One arginine stands out on this target surface: a positive charge at the rim of a patch that is otherwise largely greasy, built from methionines, prolines, leucine and valine. The target is a hemerythrin domain-containing protein from Betaproteobacteria, and the binder is an 82-residue minibinder. Structures and outcomes alike are computed, not measured: each binding change reflects how a structure prediction model scores that variant's interface.

The target's sequence: MSRIRAYMSADHRRCDAHFVAAEEAVLAGDWEAAGAAFRRYGDALDAHLAMEEEVLFPAFEEETGMTGGPTAMMRAEHRELRSLVRRVQDALTHREVEAWLGSSEMLRILAQQHDLKEEGVLYPMMDRALAGRQDELLPQIASLAAEAADA
The starting binder's sequence: MTIEELRKLMDEILEELFDVLYKVMLRGGKPNEFLRFKLFKIYKKLEKAADEAYKSIGDQRFSDTYTIIKFAMFHIESVLAN

Modelled complex:
């Protein structure tokens, strides 16, 4: 009954693991490893956001008749997340410690707050609203994860 | 209130909310007066829970719960504006 929440929450943890690896690499002074780890974070996040923007949010909006509420807020936060990812990648590319510290903290906070809203409210509601469509929708989001892994 | 008590309270409020939101979905996203009243009552419960969480806002666990509460309240506001 919580299949969307379980899958997408685990995917948040998968994305988080790459971000943590980037943080650890910077602490170790290994800027190449940090850049590589953070590119994996960016790729993981892109796949995650595609699952939502291409599959889950449209299905939820169709079933509920709501387009100006929770999913609109999440889409706006996706744009902010993408902007911060670019800033962090730029800081890592130029090995700018202060830019890294500032932008990575902003990204961490925004991502954590974003994920809490989805995991605590939106995903549980999706499990309810899309209960009859999970066998249709879950393979579609899994396919997006597989395509990202092959890229 | 302890974080465990707050989380248990939140589980109860959110389950009630999800049941009501599902009924709103069955009406094409347009709540009737009965459902609007139920959403209002849930909103008031969330407001009280938010006030409780805010008393300990320096603790990350309470701050995280507060974020969830405020987003649930936003969801209700969106439905009632529809």
């Amino acid at each position: 009954m919580s299949r969307i929440r379980a899958y997408m929450s685990a995917d948040h943890r998968r994305c988080d693991a790459h971000f943590v690896a980037a943080e650890e690499a910077v602490l170790a002074g290994d800027w190449e490893a940090a850049g590589a780890a953070f590119r994996r974070y960016g790729d993981a996040l892109d796949a995650h956001l595609a699952m939502e923007e291409e599959v889950l949010f449209p299905a939820f909006e169709e079933e509920t008749g709501m387009t100006g509420g929770p999913t609109a807020m999440m889409r706006a936060e996706h744009r902010e997340l993408r902007s911060l990812v670019r800033r962090v990648q730029d800081a890592l590319t130029h090995r700018e410690v202060e830019a890294w510290l500032g932008s990575s903290e902003m990204l961490r906070i925004l991502a954590q707050q974003h994920d809490l809203k989805e995991e605590g409210v939106l995903y549980p509601m999706m499990d309810r609203a899309l209960a009859g469509r999970q066998d249709e929708l879950l393979p579609q989001i899994a396919s997006l994860a597989a395509e990202a892994a092959d890229a | 209130m302890t974080i465990e008590e707050l989380r248990k309270l939140m589980d109860e409020i959110l389950e009630e909310l999800f049941d009501v939101l599902y009924k709103v979905m069955l009406r094409g996203g347009k709540p009737n007066e009965f459902l609007r009243f139920k959403l209002f009552k849930i909103y008031k419960k969330l407001e009280k829970a938010a006030d409780e969480a805010y008393k300990s806002i320096g603790d990350q666990r309470f701050s995280d719960t507060y974020t969830i509460i405020k987003f649930a309240m936003f969801h209700i506001e969106s439905v009632l504006a529809n």

That arginine is the target's Arg128. In the starting model, the binder's helix 1 reaches it with salt bridges from Glu15 and Asp19 and with packing from Phe18 and Tyr22. Helix 3 of the binder covers the greasy patch, with Phe71 against the target's Pro70, Met73, Met74, Lys117 and Val121, and Phe74 against Gly69 and Met73. The starting design is the first current lead, and each variant is compared with the lead of its moment.

What happens when D19Q on helix 1 is combined with F71L on helix 3? The pair is predicted to diminish binding strongly, and the lead stays. Asp19 held a salt bridge with the target's Arg128, and Phe71 packed across Pro70, Met73, Met74, Lys117 and Val121. The model finds no reliable placement for the variant, so its new contacts cannot be read. Glutamine has no charge to offer an arginine, which may contribute, but the two substitutions cannot be separated.

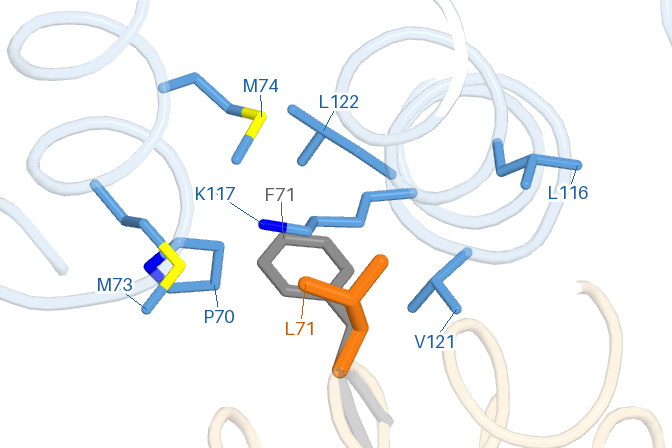
Close-up of F71L laid onto the earlier design's pose, with the old side chain gray, the new one orange, and target residues including Pro70, Met73, Met74 and Val121 blue. Each close-up shows one of several predicted models, with close polar atoms joined by dashes; the text counts only contacts that most of the models share.

Can helix 3 take A72E together with S78V? This variant is computed to be highly unfavorable, so the lead is unchanged. Ala72 only grazed the target's Val121, while Ser78 lay lightly against Met66, Gly69 and Pro70. Again no dependable pose emerges. Glutamate would bring a charge close to a nonpolar valine, a plausible problem, though the blame cannot be assigned.

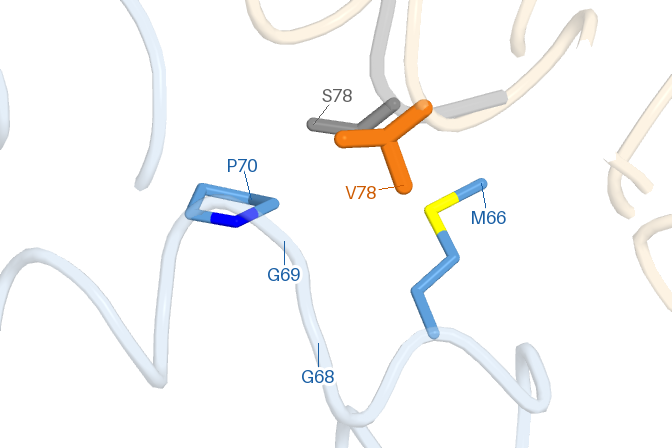
Close-up of S78V, with the target's Met66, Gly68, Gly69 and Pro70.

How does Y22E on helix 1 fare alongside A72G on helix 3? The predicted effect is positive, and this variant becomes the current lead. Tyr22 packed on the target's Arg128; Glu22 still packs there and adds a salt bridge, as suits opposite charges. Gly72 keeps the same light touch on Val121 that Ala72 had, and Phe74 gains packing on Pro70. The new salt bridge is a likely contributor, but the pair was never split.

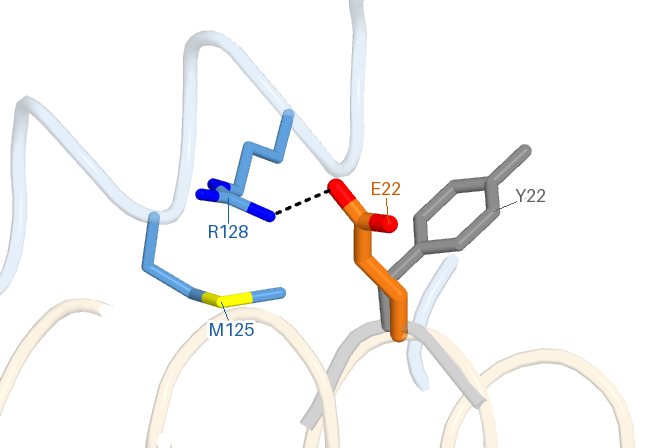
Close-up of Y22E, with the target's Met125 and Arg128.

With Glu22 now in place, is Asp19 still needed, or will D19S do? The substitution is expected to reduce affinity, and the lead holds. Asp19's salt bridge with the target's Arg128 disappears, leaving Ser19 in only slight contact with it. His75 picks up packing on Met125, evidently without making up the difference. Since this is a single change, the loss points to the missing negative charge.

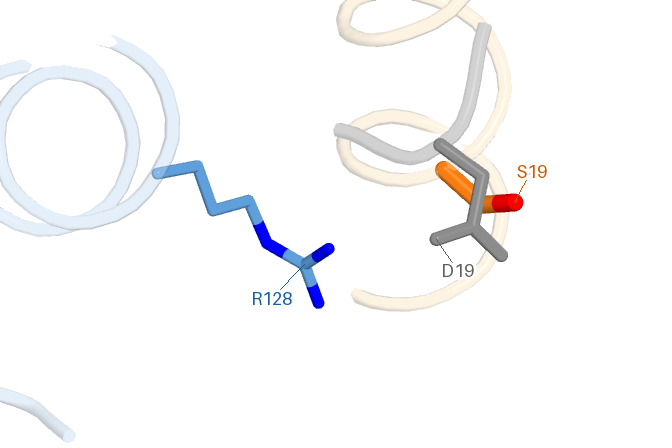
Close-up of D19S, with the target's Arg128.

What if E22K on helix 1 is paired with F71L on helix 3? Binding is predicted to diminish greatly, and the lead remains. Glu22 both packed on and formed a salt bridge with the target's Arg128; Phe71 covered Pro70, Met73, Met74, Lys117 and Val121. The variant has no trustworthy pose. Lysine would set one positive charge near another, a probable handicap, but the share owed to leucine is unknown.

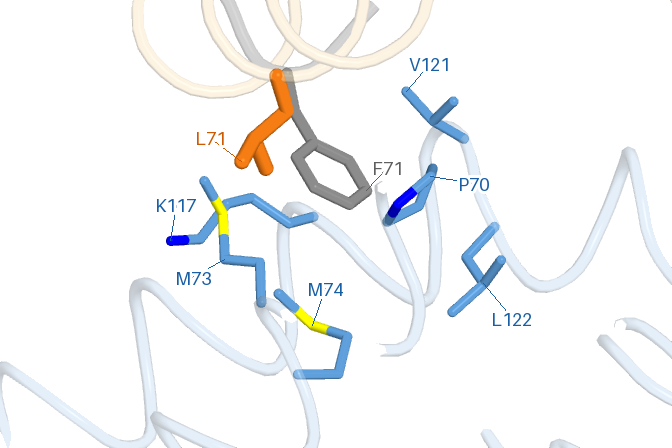
Close-up of F71L laid onto the earlier design's pose, with target residues including Pro70, Met73, Met74 and Val121.

Does a larger aromatic, F18W, suit the middle of helix 1? The predicted effect is neutral, so the lead is kept. Phe18 packed on the target's Val121, Pro124, Met125 and Arg128; Trp18 retains all but Val121, while Val24 gains packing on Met66. Both side chains are large and aromatic, which may be why little changes.

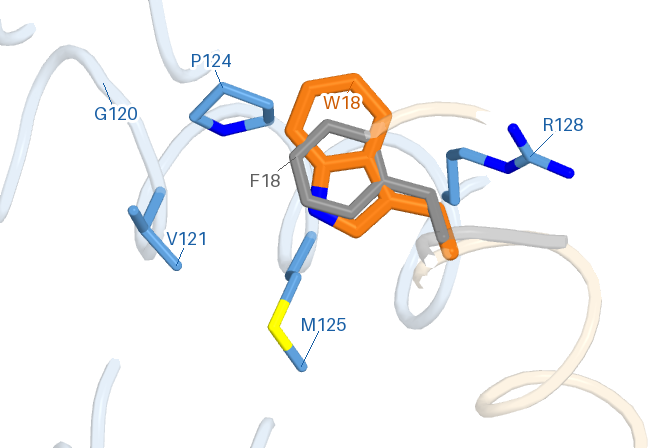
Close-up of F18W, with target residues including Val121, Pro124, Met125 and Arg128.

And E22K joined by T67E, on helices 1 and 3? The combination is computed to be strongly unfavorable, and the lead stands. Lys22 finds no lasting contact where Glu22 had bound the target's Arg128, and Asp19's salt bridge with that arginine goes too. Thr67 had a hydrogen bond to Gln113 and packed on Gln113 and Lys117; Glu67 merely grazes both. Met25 loses Glu63 and Ile68 loses Gly120, though Leu14 gains Val121 and Asp64 gains hydrogen bonds to Gln112 and Gln113. Repulsion between Lys22 and Arg128 is one likely factor, not a proven sole cause.

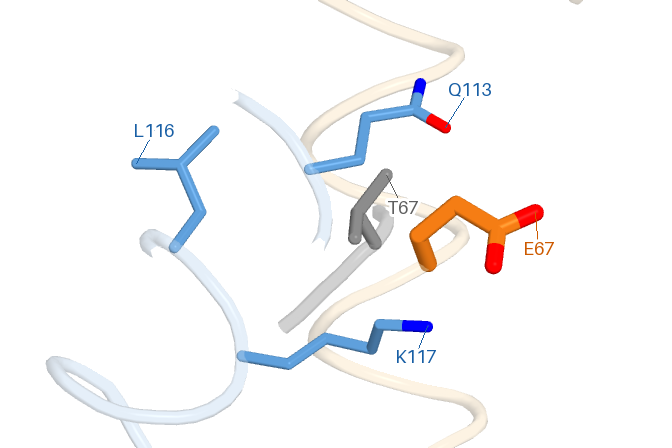
Close-up of T67E, with the target's Gln113, Leu116 and Lys117.

What do the neighboring changes T67I/I68V do on helix 3? They are predicted to boost binding, giving a new current lead. Ile67 keeps Thr67's packing on the target's Gln113 and Lys117 but gives up the hydrogen bond to Gln113. Val68 packs on Leu116 and Gly120 just as Ile68 did, and Phe74 loses Pro70. Nothing in these contacts accounts for the gain, nor can it be credited to either substitution.

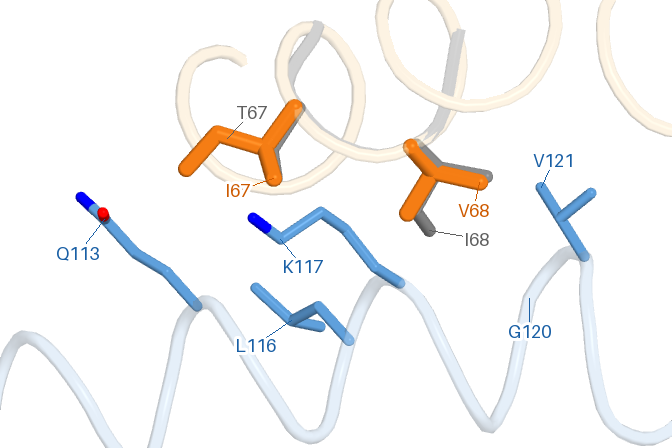
Close-up of I68V and T67I, with target residues including Gln113, Leu116, Lys117 and Gly120.

Can leucine stand in for phenylalanine near the end of helix 3, as F74L? It is expected to reduce affinity sharply, and the lead is retained. Phe74 packed on the target's Gly69 and Met73; Leu74 keeps only Met73. Met25 also loses Glu63, and His75 loses Met66. With a single substitution tested, the smaller side chain without a ring appears to be a poor replacement here.

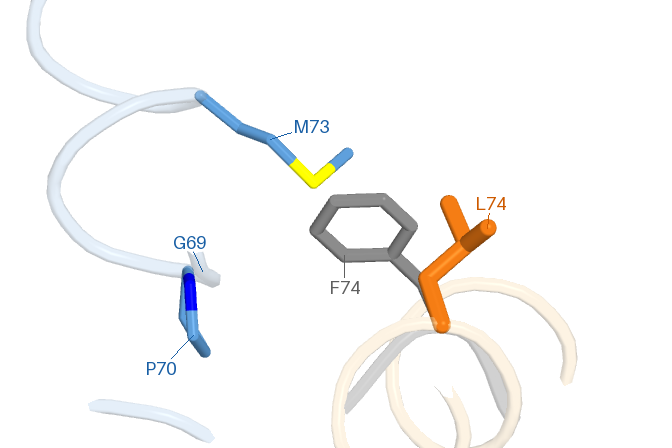
Close-up of F74L, with the target's Gly69, Pro70 and Met73.

How about more polar side chains at two aromatic positions, F18Y on helix 1 and F71Q on helix 3? The predicted effect is strongly negative, so the lead does not move. Phe18 had packed on the target's Val121, Pro124, Met125 and Arg128, and Phe71 on Pro70, Met73, Met74, Lys117 and Val121. No pose is credible enough to show what replaces them. Polar glutamine is a doubtful match for that greasy surface, but tyrosine's part remains unclear.

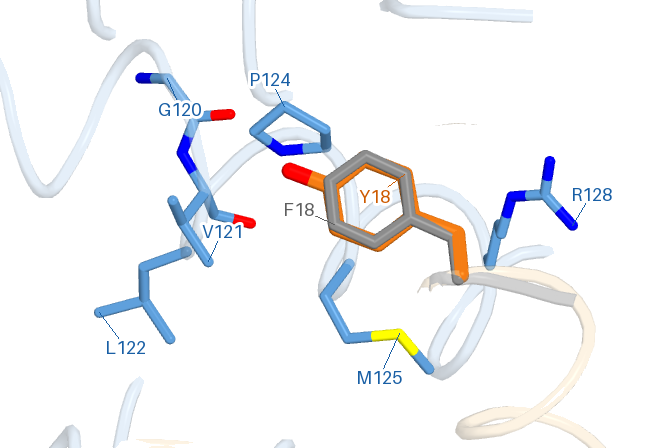
Close-up of F18Y laid onto the earlier design's pose, with target residues including Val121, Pro124, Met125 and Arg128.

What becomes of helix 1 with F18L and D19Y side by side? This variant is predicted to diminish binding by a wide margin, leaving the lead in place. Leu18 keeps the target's Pro124, Met125 and Arg128 but drops Val121. Tyr19 touches Arg128 only lightly, without Asp19's salt bridge. Phe74 gains Pro70 and His75 gains Met125, while Met25 loses Glu63. The lost negative charge probably matters, though leucine may share the cost.

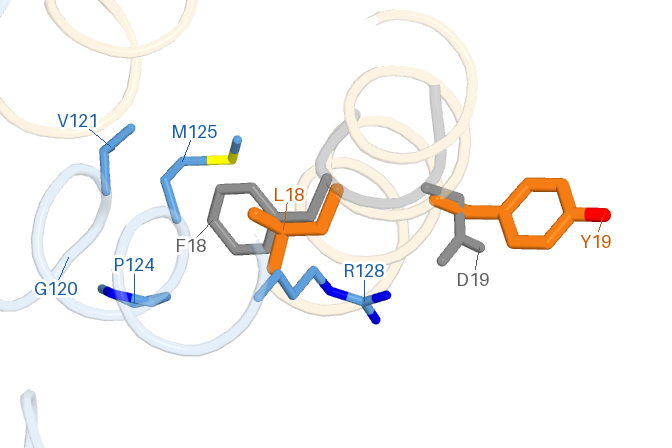
Close-up of F18L and D19Y, with target residues including Val121, Pro124, Met125 and Arg128.

Would D64M and F74I, at opposite ends of the helix 3 contact, be tolerated? Together they are computed to be very unfavorable, and the lead survives. Asp64 had a hydrogen bond to the target's Gln112 and packed on Leu116; Phe74 packed on Gly69 and Met73. The variant's pose is too uncertain to interpret. Isoleucine lacks phenylalanine's ring, a possible weakness, but methionine changed at the same time.

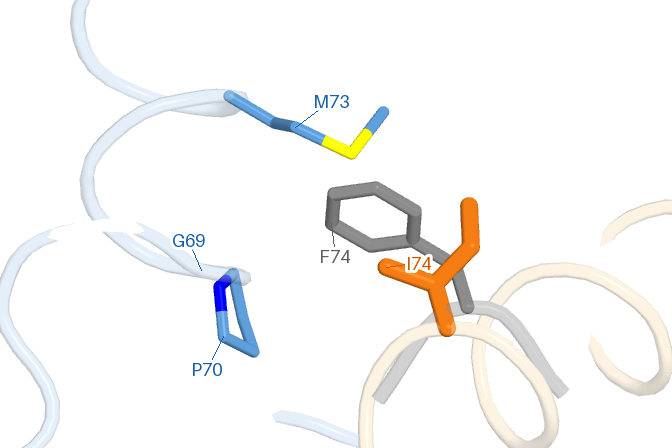
Close-up of F74I, with the target's Gly69, Pro70 and Met73.

What if helix 3 becomes greasier through D64L and V79W? Affinity is expected to fall steeply, and the lead is not replaced. Leu64 packs on the target's Gln112 and Leu116 but lacks Asp64's hydrogen bond to Gln112. Trp79 reaches Thr64 as well as Val79's partner, Met66. Phe74 gains Pro70; His75 trades Met66 for Val121; Val68 loses Gly120. Such mixed changes do not explain so large a drop.

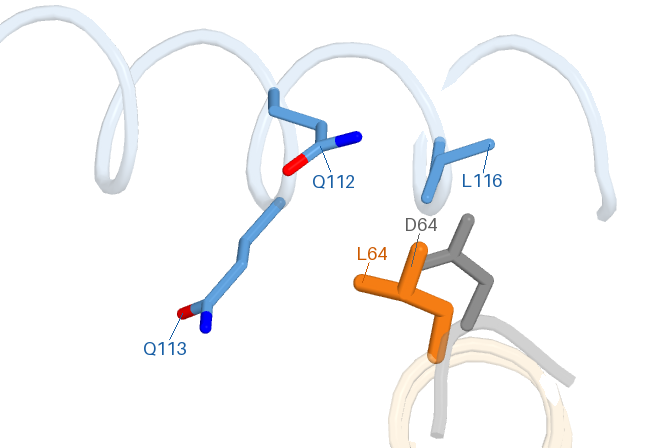
Close-up of D64L, with the target's Gln112, Gln113 and Leu116.

Does H75F, also on helix 3, fit the surface? The substitution is predicted to enhance affinity, and it becomes the current lead. His75 packed on the target's Met66 and Pro70; Phe75 keeps both and adds Phe60, Val121 and Met125, while Val24 gains Met66. A less polar aromatic ring plausibly suits these mostly greasy neighbors better.

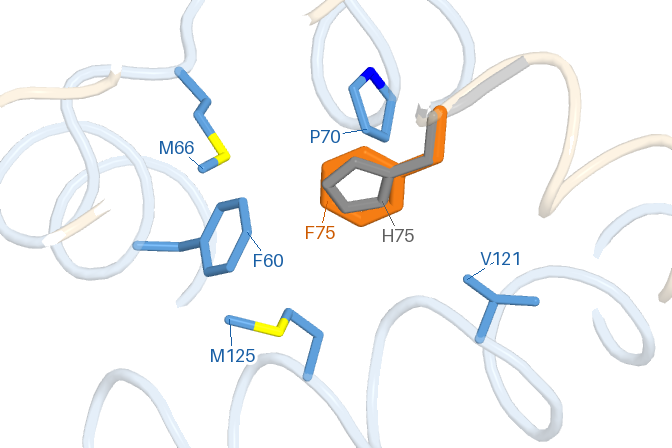
Close-up of H75F, with the target's Phe60, Met66, Pro70, Val121 and Met125.

Could another acid near the arginine help, with F18D on helix 1 and G28Q in the loop after it? The pair is computed to be markedly unfavorable, so the lead persists. Asp18 does form a salt bridge with the target's Arg128, but Phe18's packing on Val121, Pro124 and Met125 is gone, as is Glu15's salt bridge. Gln28 only skims Thr64, where Gly28 had lightly touched Thr64 and Gly65. Val24 loses Met66, and Gly29 loses its backbone-to-backbone hydrogen bond with Thr64. Asn82 gains packing on Met66 and a side-chain hydrogen bond to Thr64's backbone. Trading a greasy ring for a charge is a likely cost, with glutamine's role unresolved.

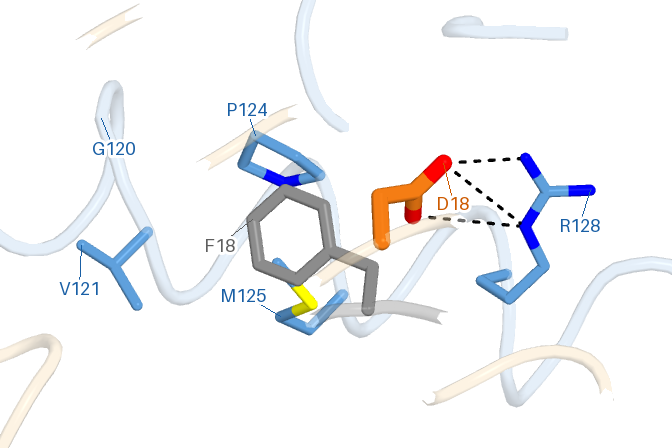
Close-up of F18D, with target residues including Val121, Pro124, Met125 and Arg128.

Is there room for more bulk at the start of the helix 1 contact, with L14W? The predicted effect is negative, and the lead is undisturbed. Trp14 packs on the target's Val121, exactly as Leu14 did. Met25 gains Met125, while Val24 loses Met66. These modest shifts offer no clear reason for the decline.

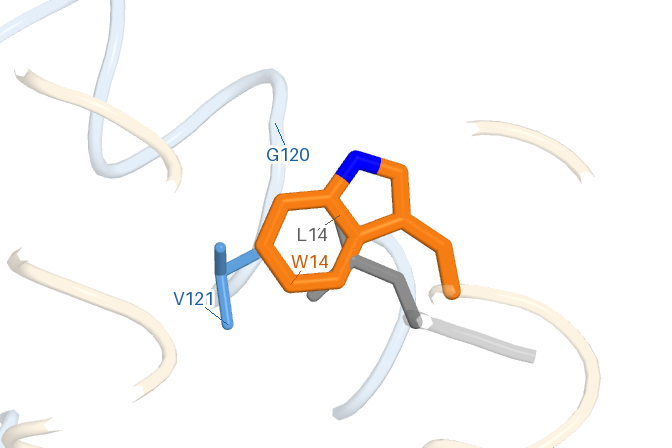
Close-up of L14W, with the target's Gly120 and Val121.

Which design finishes best? It is the lead carrying Y22E, A72G, T67I, I68V and H75F, predicted to bind far better than the starting design, with a confidently modelled interface.

The final binder's sequence: MTIEELRKLMDEILEELFDVLEKVMLRGGKPNEFLRFKLFKIYKKLEKAADEAYKSIGDQRFSDTYIVIKFGMFFIESVLAN

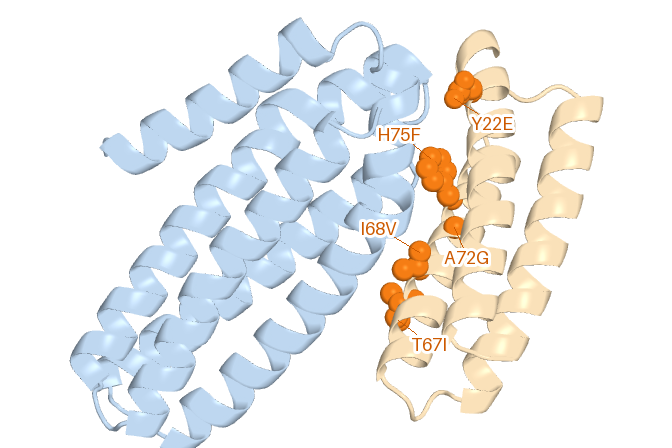
The whole final complex, with the target pale blue, the binder pale orange, and the side chains that differ from the start shown as orange spheres.

So what does this target want from a binder? The predictions favor negative charge around the target's Arg128, from Glu15, Asp19 and Glu22. Serine at 19 costs binding by itself; lysine at 22 appears only in failing pairs. An acid at 18 is no substitute for a ring: phenylalanine and tryptophan score alike there, while leucine, tyrosine and aspartate fare badly, each in company. Across the greasy patch, the predictions favor phenylalanine at 71, 74 and 75. The evidence is clearest at 74, where leucine alone is very costly, and at 75, where phenylalanine alone improves on histidine; at 71, every replacement came with a second change. Isoleucine at 67 and valine at 68 are favored as a pair, as is glycine at 72 alongside Glu22. Leucine is preferred to tryptophan at 14. Keeping Asp64, Ser78 and Val79 is the cautious choice, since their replacements were tried only in losing pairs. What to avoid, on these predictions, is losing acids beside Arg128 or shrinking the aromatic ring at 74.